How can a small protein hold on to both an exposed strand edge and a sheet crowded with arginines? The edge calls for backbone hydrogen bonds, while the sheet mixes charged groups with aromatic rings. This is the problem posed by outer membrane porin L from Enterobacteriaceae. The starting design, a 67-residue minibinder, meets it with two helices, connecting loops and a strand laid along the target's edge.

Target sequence: MYLDVNYKFVPWFNLTVRNRYNHNNYSSTDLSGELDNNDTYEIGTYWNFKITDKFSYTFEPHYFMRVNDFNSSNGKDHHWEITNTFRYRINENWLPYFELRWLDRNVEPYHREQNQIRIGTKYFF

Starting binder: SEEDKLKSLLKRYDKLYDKEDDKRDQEPDKESFEDKELREKGKKVITHWSTLRFIKDPLGLRIVLTN

Predicted complex (target, then binder):
Amino acid sequence: MYLDVNYKFVPWFNLTVRNRYNHNNYSSTDLSGELDNNDTYEIGTYWNFKITDKFSYTFEPHYFMRVNDFNSSNGKDHHWEITNTFRYRINENWLPYFELRWLDRNVEPYHREQNQIRIGTKYFF
Amino acid sequence: SEEDKLKSLLKRYDKLYDKEDDKRDQEPDKESFEDKELREKGKKVITHWSTLRFIKDPLGLRIVLTN
């Protein structure tokens, strides 16, 4: 379940604010019985820039909170995601993109940091 | 032992986050300017990607390739 609100400030910039609530259902046998179900709340933003007619950039800072049976302390199971996406439209059919993402996941005393490089493409036909 | 229990717990969190990372990779992206323009022209889309993940946690450093 989610709600996105988009606002176009000028033709080359818009902002989307996402509020999302997920209920995730995991079998306890899949995670050794300690992490069964969780609820995740997301608040995130998408800062979309049209740099040229063919080149665009999106800045995506997102924050997530999770509650599960194993650690049901509000705000202690949380993470940040910051994504930078660069898109280039070669033609009307081909849209390669490049992403740099940073993730910081926290459930005390556990901490996981991650950096990602993604190269991808979309084909429209 | 207590050390073994803590290590086992840390591995469970690591596995949970690996699973959540895979799930997030399957989610559709929010439409960009280009995606919206092309979709409004009634075109279908196919997406391919590869992701290199550099993971640092209490269990160590991992490099993972996801397609």

All structures here are computed, and each effect on binding is judged from a prediction model's scoring of the interface rather than measured. Every replacement is made in the binder, on the current lead (the best design so far).

## Variant 1

What does changing leucine 38 to phenylalanine, in the second helix, do?

Result: The score is essentially unchanged, and leucine stays. Both side chains lie against target Glu92 and Phe124. The larger ring also reaches target Arg89, apparently to little effect.

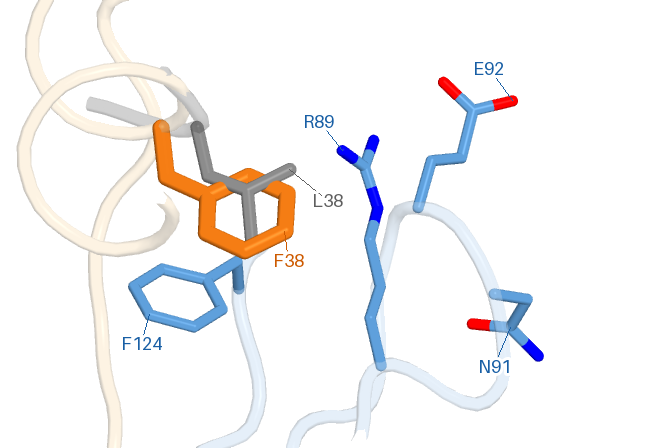
Leucine 38 to phenylalanine, with the old side chain in gray, the new one in orange, and target residues including Arg89, Glu92 and Phe124 in blue. Each close-up shows one of several predicted models, with close polar atoms joined by dashes; some don't hold up in repeat predictions, and the text doesn't count them.

## Variant 2

How does aspartate 21 to histidine, in the first helix, fare?

Result: It is expected to reduce affinity and is dropped. Binder Asp21 forms a salt bridge with target Arg105, whereas histidine rests against target Phe64. A mostly neutral ring probably cannot make up for the lost charge pair.

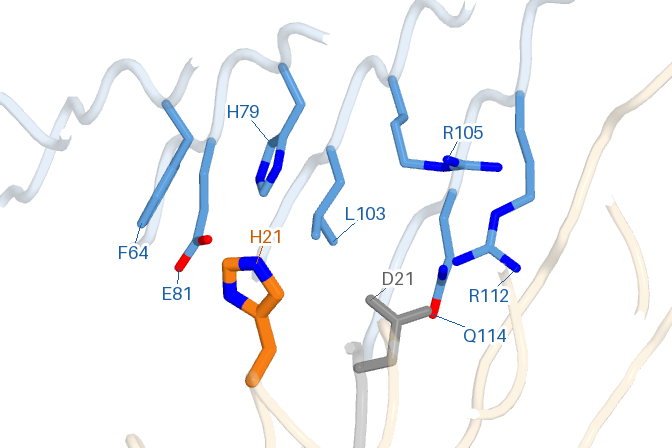
Aspartate 21 to histidine, near target Phe64, Arg105 and Arg112.

## Variant 3

What follows from changing arginine 24 to histidine, late in the first helix?

Result: Predicted affinity is about the same, so arginine remains. Its salt bridge with target Glu81 becomes a hydrogen bond, and its positive charge no longer sits beside target Arg101 and Arg105. Lost attraction and relieved repulsion may cancel.

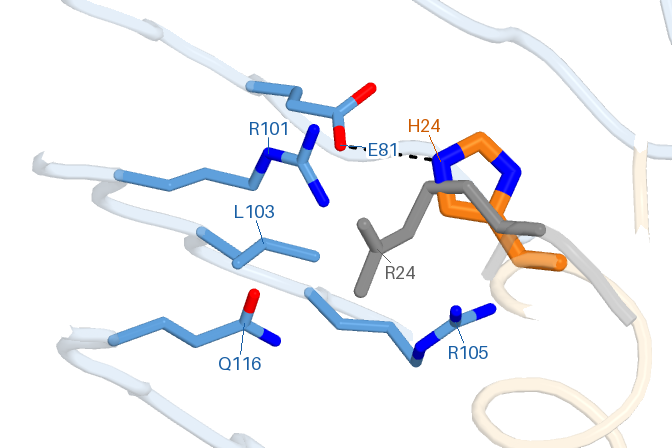
Arginine 24 to histidine, with target Glu81, Arg101 and Arg105.

## Variant 4

What is the effect of leucine 16 to aspartate, midway along the first helix?

Result: The variant is inferior by the score and is set aside. Leucine touches target Tyr26, Leu31 and Arg66, while aspartate keeps only the tyrosine contact. A carboxylate is costly to remove from water and may be ill suited to this partly nonpolar spot.

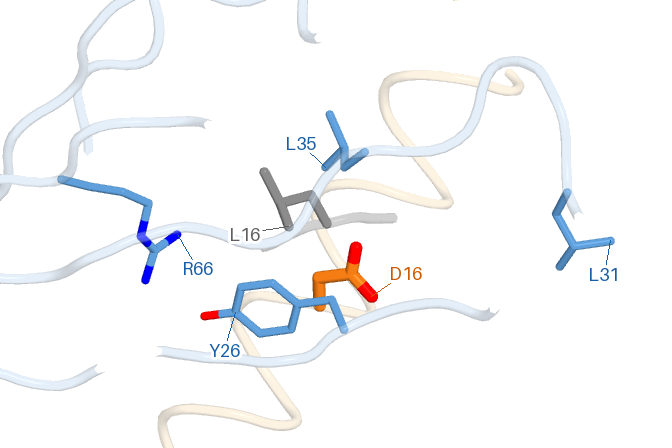
Leucine 16 to aspartate, beside target Tyr26, Leu31 and Arg66.

## Variant 5

Does tryptophan 49 to tyrosine, in the first strand, make a difference?

Result: The two designs are level by the score, and tryptophan stays. Either ring lies against target Arg118, so the smaller aromatic face seems sufficient.

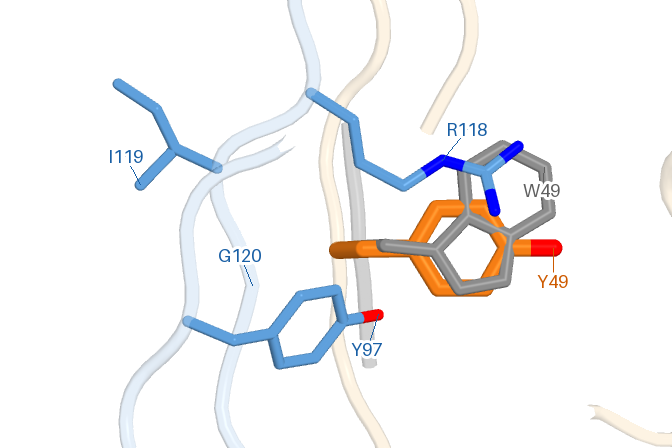
Tryptophan 49 to tyrosine, next to target Tyr97 and Arg118.

## Variant 6

How does lysine 30 to histidine, in the loop between the helices, fare?

Result: It is expected to enhance affinity, and this variant becomes the current lead. Lysine has no lasting partner. Histidine nestles against target Tyr46, hydrogen-bonds to target Asn48 and makes a backbone hydrogen bond to target Arg87. Next door, binder Asp29 gains a salt bridge with target Lys122. The compact polar ring plausibly helps anchor the loop.

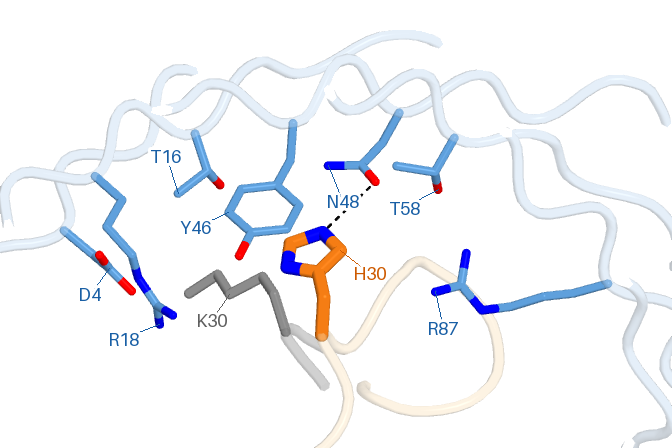
Lysine 30 to histidine, among target Thr16, Tyr46, Asn48 and Arg87.

## Variant 7

What does changing leucine 38 to alanine, in the second helix, do?

Result: The variant is superior by the score and takes over as the current lead. Alanine touches target Phe124, as leucine does. Elsewhere, binder His30 gains contact with target Thr16, but the loop loses hydrogen bonds from His30 to target Arg87 and from Ser32 to target Asn48. These shifts do not clearly explain the gain.

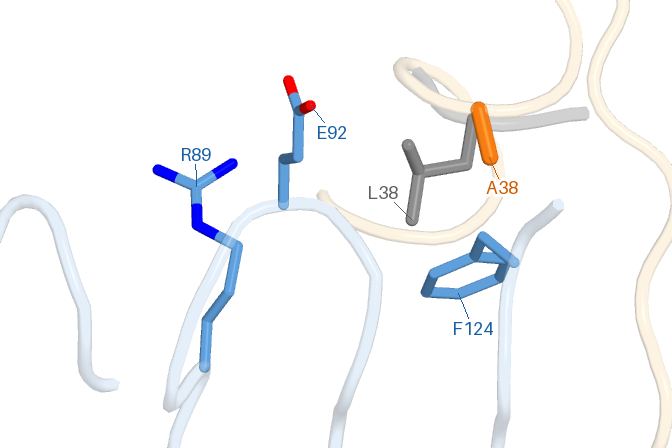
Leucine 38 to alanine, with target Arg89, Glu92 and Phe124.

## Variant 8

What happens when histidine 30 to valine, in the loop, is combined with phenylalanine 54 to lysine and lysine 56 to aspartate, in the first strand?

Result: This variant is far inferior by the score, and none of it is kept. Valine still touches target Thr16 and Tyr46 but cannot supply the hydrogen bond to Asn48. Binder positions 54 and 56 lose their backbone pairing with target Asn115 and Glu113. Instead, Lys54 lies against target Gln114 and Gln116, and Asp56 bonds to target Arg112 and Gln114. A frayed strand end and a looser loop could both contribute, but their shares are unknown.

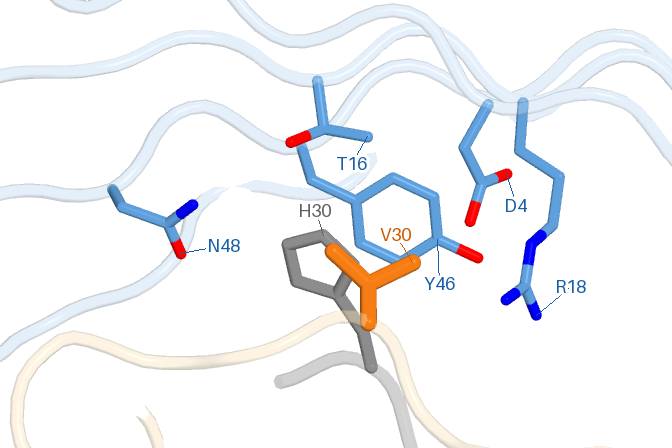
Histidine 30 to valine, near target Thr16, Tyr46 and Asn48.

## Variant 9

How does glutamate 20 to tryptophan, in the first helix, compare with the current lead?

Result: Reduced affinity is expected, so glutamate stays. It hydrogen-bonds to target Tyr26 and forms a salt bridge with target Arg66. Tryptophan gives up both to spread over target Arg66, His79, Arg105 and Val107. Matched polar partners seem to matter more here than extra surface.

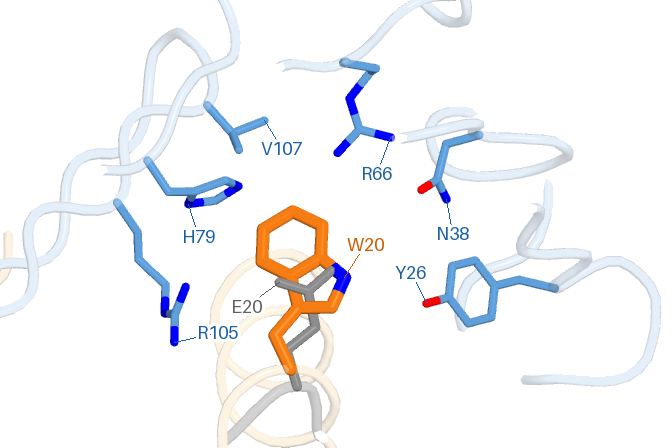
Glutamate 20 to tryptophan, among target Tyr26, Arg66, His79 and Arg105.

## Variant 10

What comes of leucine 10 to phenylalanine, in the first helix, together with arginine 53 to threonine and phenylalanine 54 to glutamine, in the first strand?

Result: The combination is inferior by the score and is dropped. Binder Phe10 keeps the contact with target Tyr110 and adds Pro109. Binder Thr53 retains a hydrogen bond to target Gln116, and Gln54 keeps its backbone pairing with target Asn115 while adding another hydrogen bond to it. These contacts offer no clear reason for the decline.

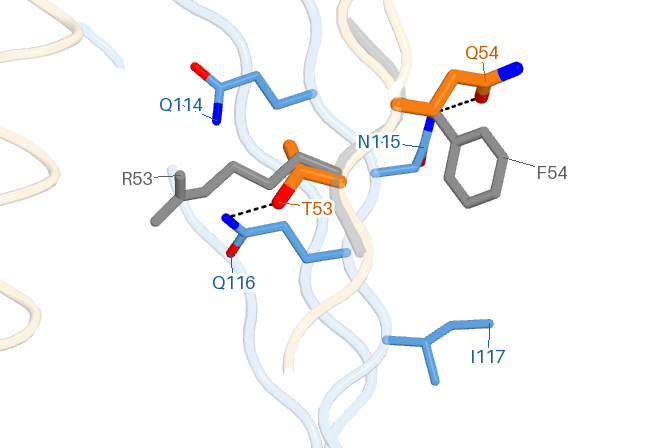
Arginine 53 to threonine and phenylalanine 54 to glutamine, along target Gln114, Asn115 and Gln116.

## Variant 11

What is the joint effect of tyrosine 13 to leucine in the first helix, histidine 30 to phenylalanine in the loop, and tryptophan 49 to proline in the first strand?

Result: They are expected to reduce affinity and are not kept. Binder Leu13 loses contact with target Val107, and Phe30 lacks the hydrogen bond to target Asn48. Binder Pro49 still touches target Arg118, though proline generally fits strands poorly. Any of these could be responsible.

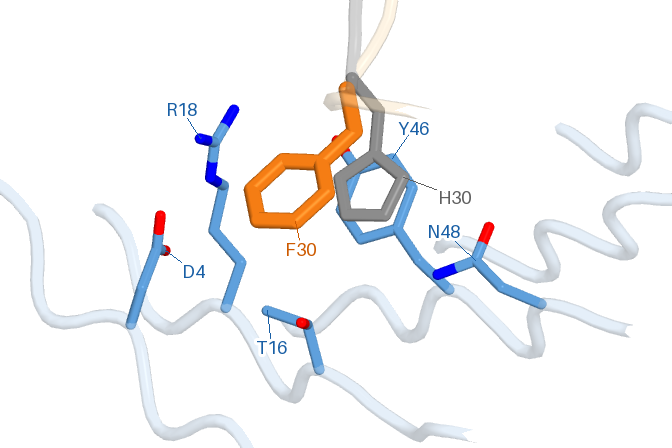
Histidine 30 to phenylalanine, beside target Thr16, Tyr46 and Asn48.

## Variant 12

Does aspartate 22 to glutamate, in the first helix, make a difference?

Result: Little change in affinity is expected, and the current lead stands. Neither side chain holds a contact with the target, and both carry the same charge.

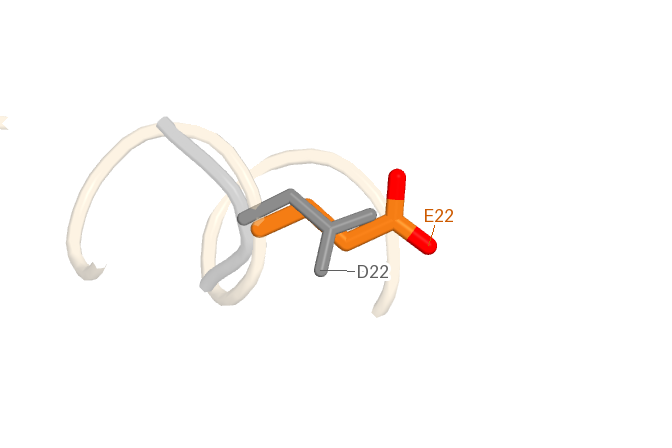
Aspartate 22 to glutamate, with no target residue near enough to draw.

## Variant 13

How does alanine 38 to arginine, in the second helix, fare?

Result: It is comparable by the score, so alanine stays. Arginine keeps contact with target Phe124 and hydrogen-bonds to the backbone of target Glu92. It also brings positive charge near target Arg89, which loses its salt bridge with binder Glu37. These effects may offset each other, and small size alone seems not to explain alanine's earlier advantage.

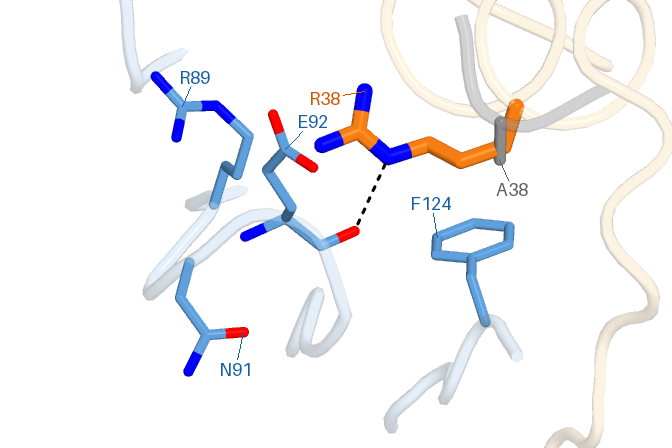
Alanine 38 to arginine, with target Arg89, Glu92 and Phe124.

## Variant 14

What follows from tyrosine 17 to glutamate in the first helix, phenylalanine 33 to tyrosine in the second, and phenylalanine 54 to tyrosine in the first strand?

Result: By the score this variant is inferior, and it is set aside. Binder Tyr17 hydrogen-bonds to target Asp77 and fits among target Arg105, Val107, Tyr110 and Arg112. Glutamate forms salt bridges with both arginines but loses the other partners. Binder Tyr33 adds hydrogen bonds to the target backbone at Pro11, Phe13 and Asn14, while Tyr54 preserves strand pairing. Losing the ring at position 17 is a plausible cause, though it is not isolated.

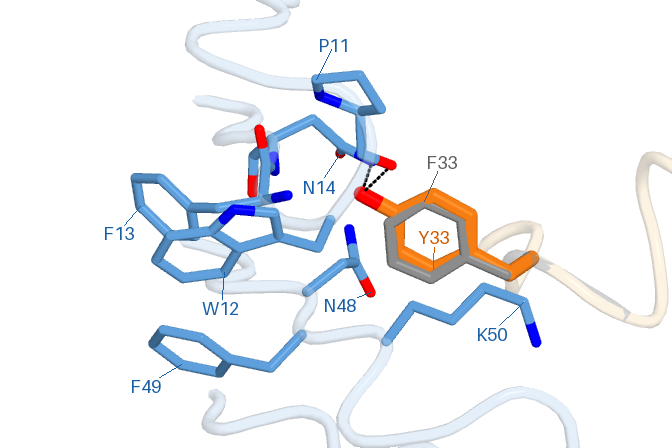
Phenylalanine 33 to tyrosine, near target Pro11, Trp12, Phe13 and Asn14.

## Variant 15

What is the effect of leucine 16 to serine, in the first helix?

Result: The score hardly moves, and leucine remains. Serine gives up target Tyr26 and Leu31 and only grazes target Asp36, which gains a salt bridge with binder Lys19. Leucine's contacts thus appear dispensable. Aspartate's earlier penalty may come from its charge, although that variant is built on a different lead.

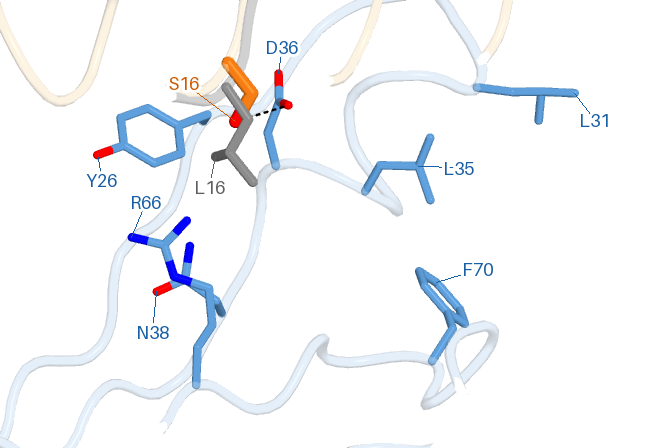
Leucine 16 to serine, with target Tyr26, Leu31 and Asp36.

## Variant 16

What happens with tyrosine 17 to glutamate and aspartate 21 to asparagine, in the first helix, plus phenylalanine 33 to tyrosine, in the second?

Result: The set is expected to reduce affinity and is dropped. Binder Glu17 bonds to target Arg112 and Gln114 but lacks the ring's broad contacts. Binder Asn21 finds no lasting partner, whereas aspartate engages target Arg105, Arg112 and Gln114. Binder Tyr33 again hydrogen-bonds to the target backbone. The losses at position 21 echo variant 2, but no single replacement can be blamed.

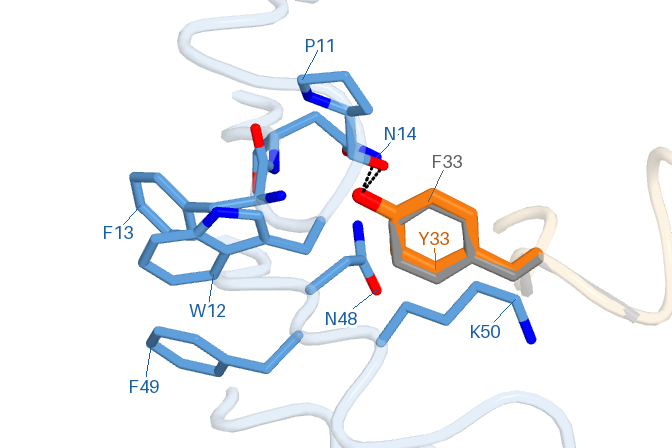
Phenylalanine 33 to tyrosine, among target Trp12, Asn14, Phe49 and Lys50.

## Variant 17

What comes of leucine 10 to tyrosine, aspartate 14 to glutamine and aspartate 22 to glutamate, all in the first helix?

Result: Together they are expected to enhance affinity, and all three pass into the current lead. Binder Tyr10 covers target Pro109 as well as Tyr110. Binder Gln14 keeps a backbone hydrogen bond to target Arg112 but loses the salt bridge, along with its contacts to target Tyr110, which now hydrogen-bonds to binder Asp57. Binder Glu22 has no steady partner and makes little difference alone, so the gain probably involves position 10, position 14 or both.

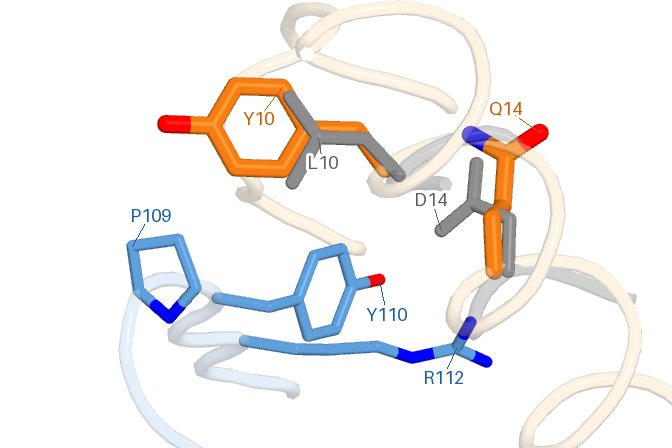
Aspartate 14 to glutamine and leucine 10 to tyrosine, beside target Pro109, Tyr110 and Arg112.

## Variant 18

How does phenylalanine 54 to tyrosine, in the first strand, fare alone?

Result: It is about equal by the score, and phenylalanine stays. Both pair with target Asn115 through the backbone, where the added hydroxyl plays no part. This suggests that the decline in variant 14 owes more to its other replacements.

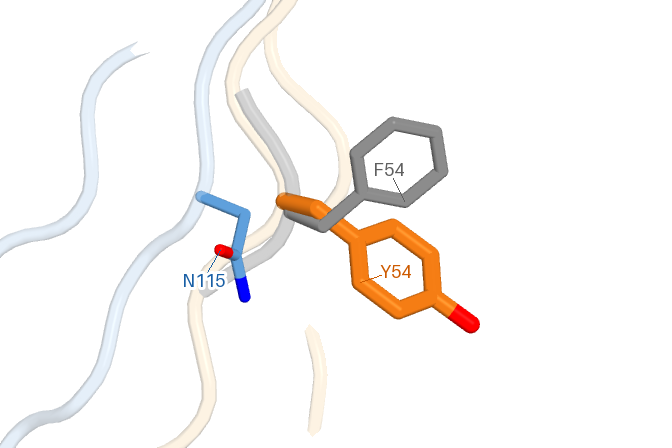
Phenylalanine 54 to tyrosine, next to target Asn115.

## The design and its interface

The best design overall is variant 17, which is far superior to the start by the score. It carries leucine 10 to tyrosine, aspartate 14 to glutamine, aspartate 22 to glutamate, lysine 30 to histidine and leucine 38 to alanine.

Final binder: SEEDKLKSLYKRYQKLYDKEDEKRDQEPDHESFEDKEAREKGKKVITHWSTLRFIKDPLGLRIVLTN

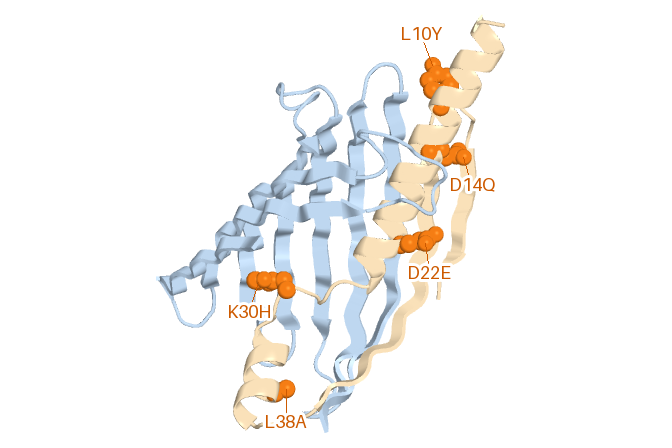
The whole final complex, with the target in pale blue, the binder in pale orange and side chains that differ from the start as orange spheres.

The predictions favor a first helix that meets the target's arginines with acids: Glu20 for target Arg66, and Asp21 for target Arg105 and Arg112. Not every salt bridge is needed, since the best design does without one at binder position 14. Tyrosines at binder positions 10, 13 and 17 cover the patch around target Tyr110, though their support comes only from combined replacements.

In the binder's loop, the predictions favor histidine at position 30, which offers a ring for target Tyr46 and a hydrogen bond for target Asn48. Binder residues 44 to 56 pair with the target's edge through the backbone, and the largest predicted loss accompanies broken pairing at the end of that strand. Tyrosine serves about as well as the original rings at binder positions 49 and 54. Position 38 does well with alanine or arginine, and position 16 accepts leucine or serine.

The predictions disfavor aspartate at binder position 16 and trading the acids at 20 and 21 for the rings tried there. More tentatively, they argue against putting proline in the paired strand, removing the binder's Tyr17 ring, or leaving position 30 without its hydrogen bond.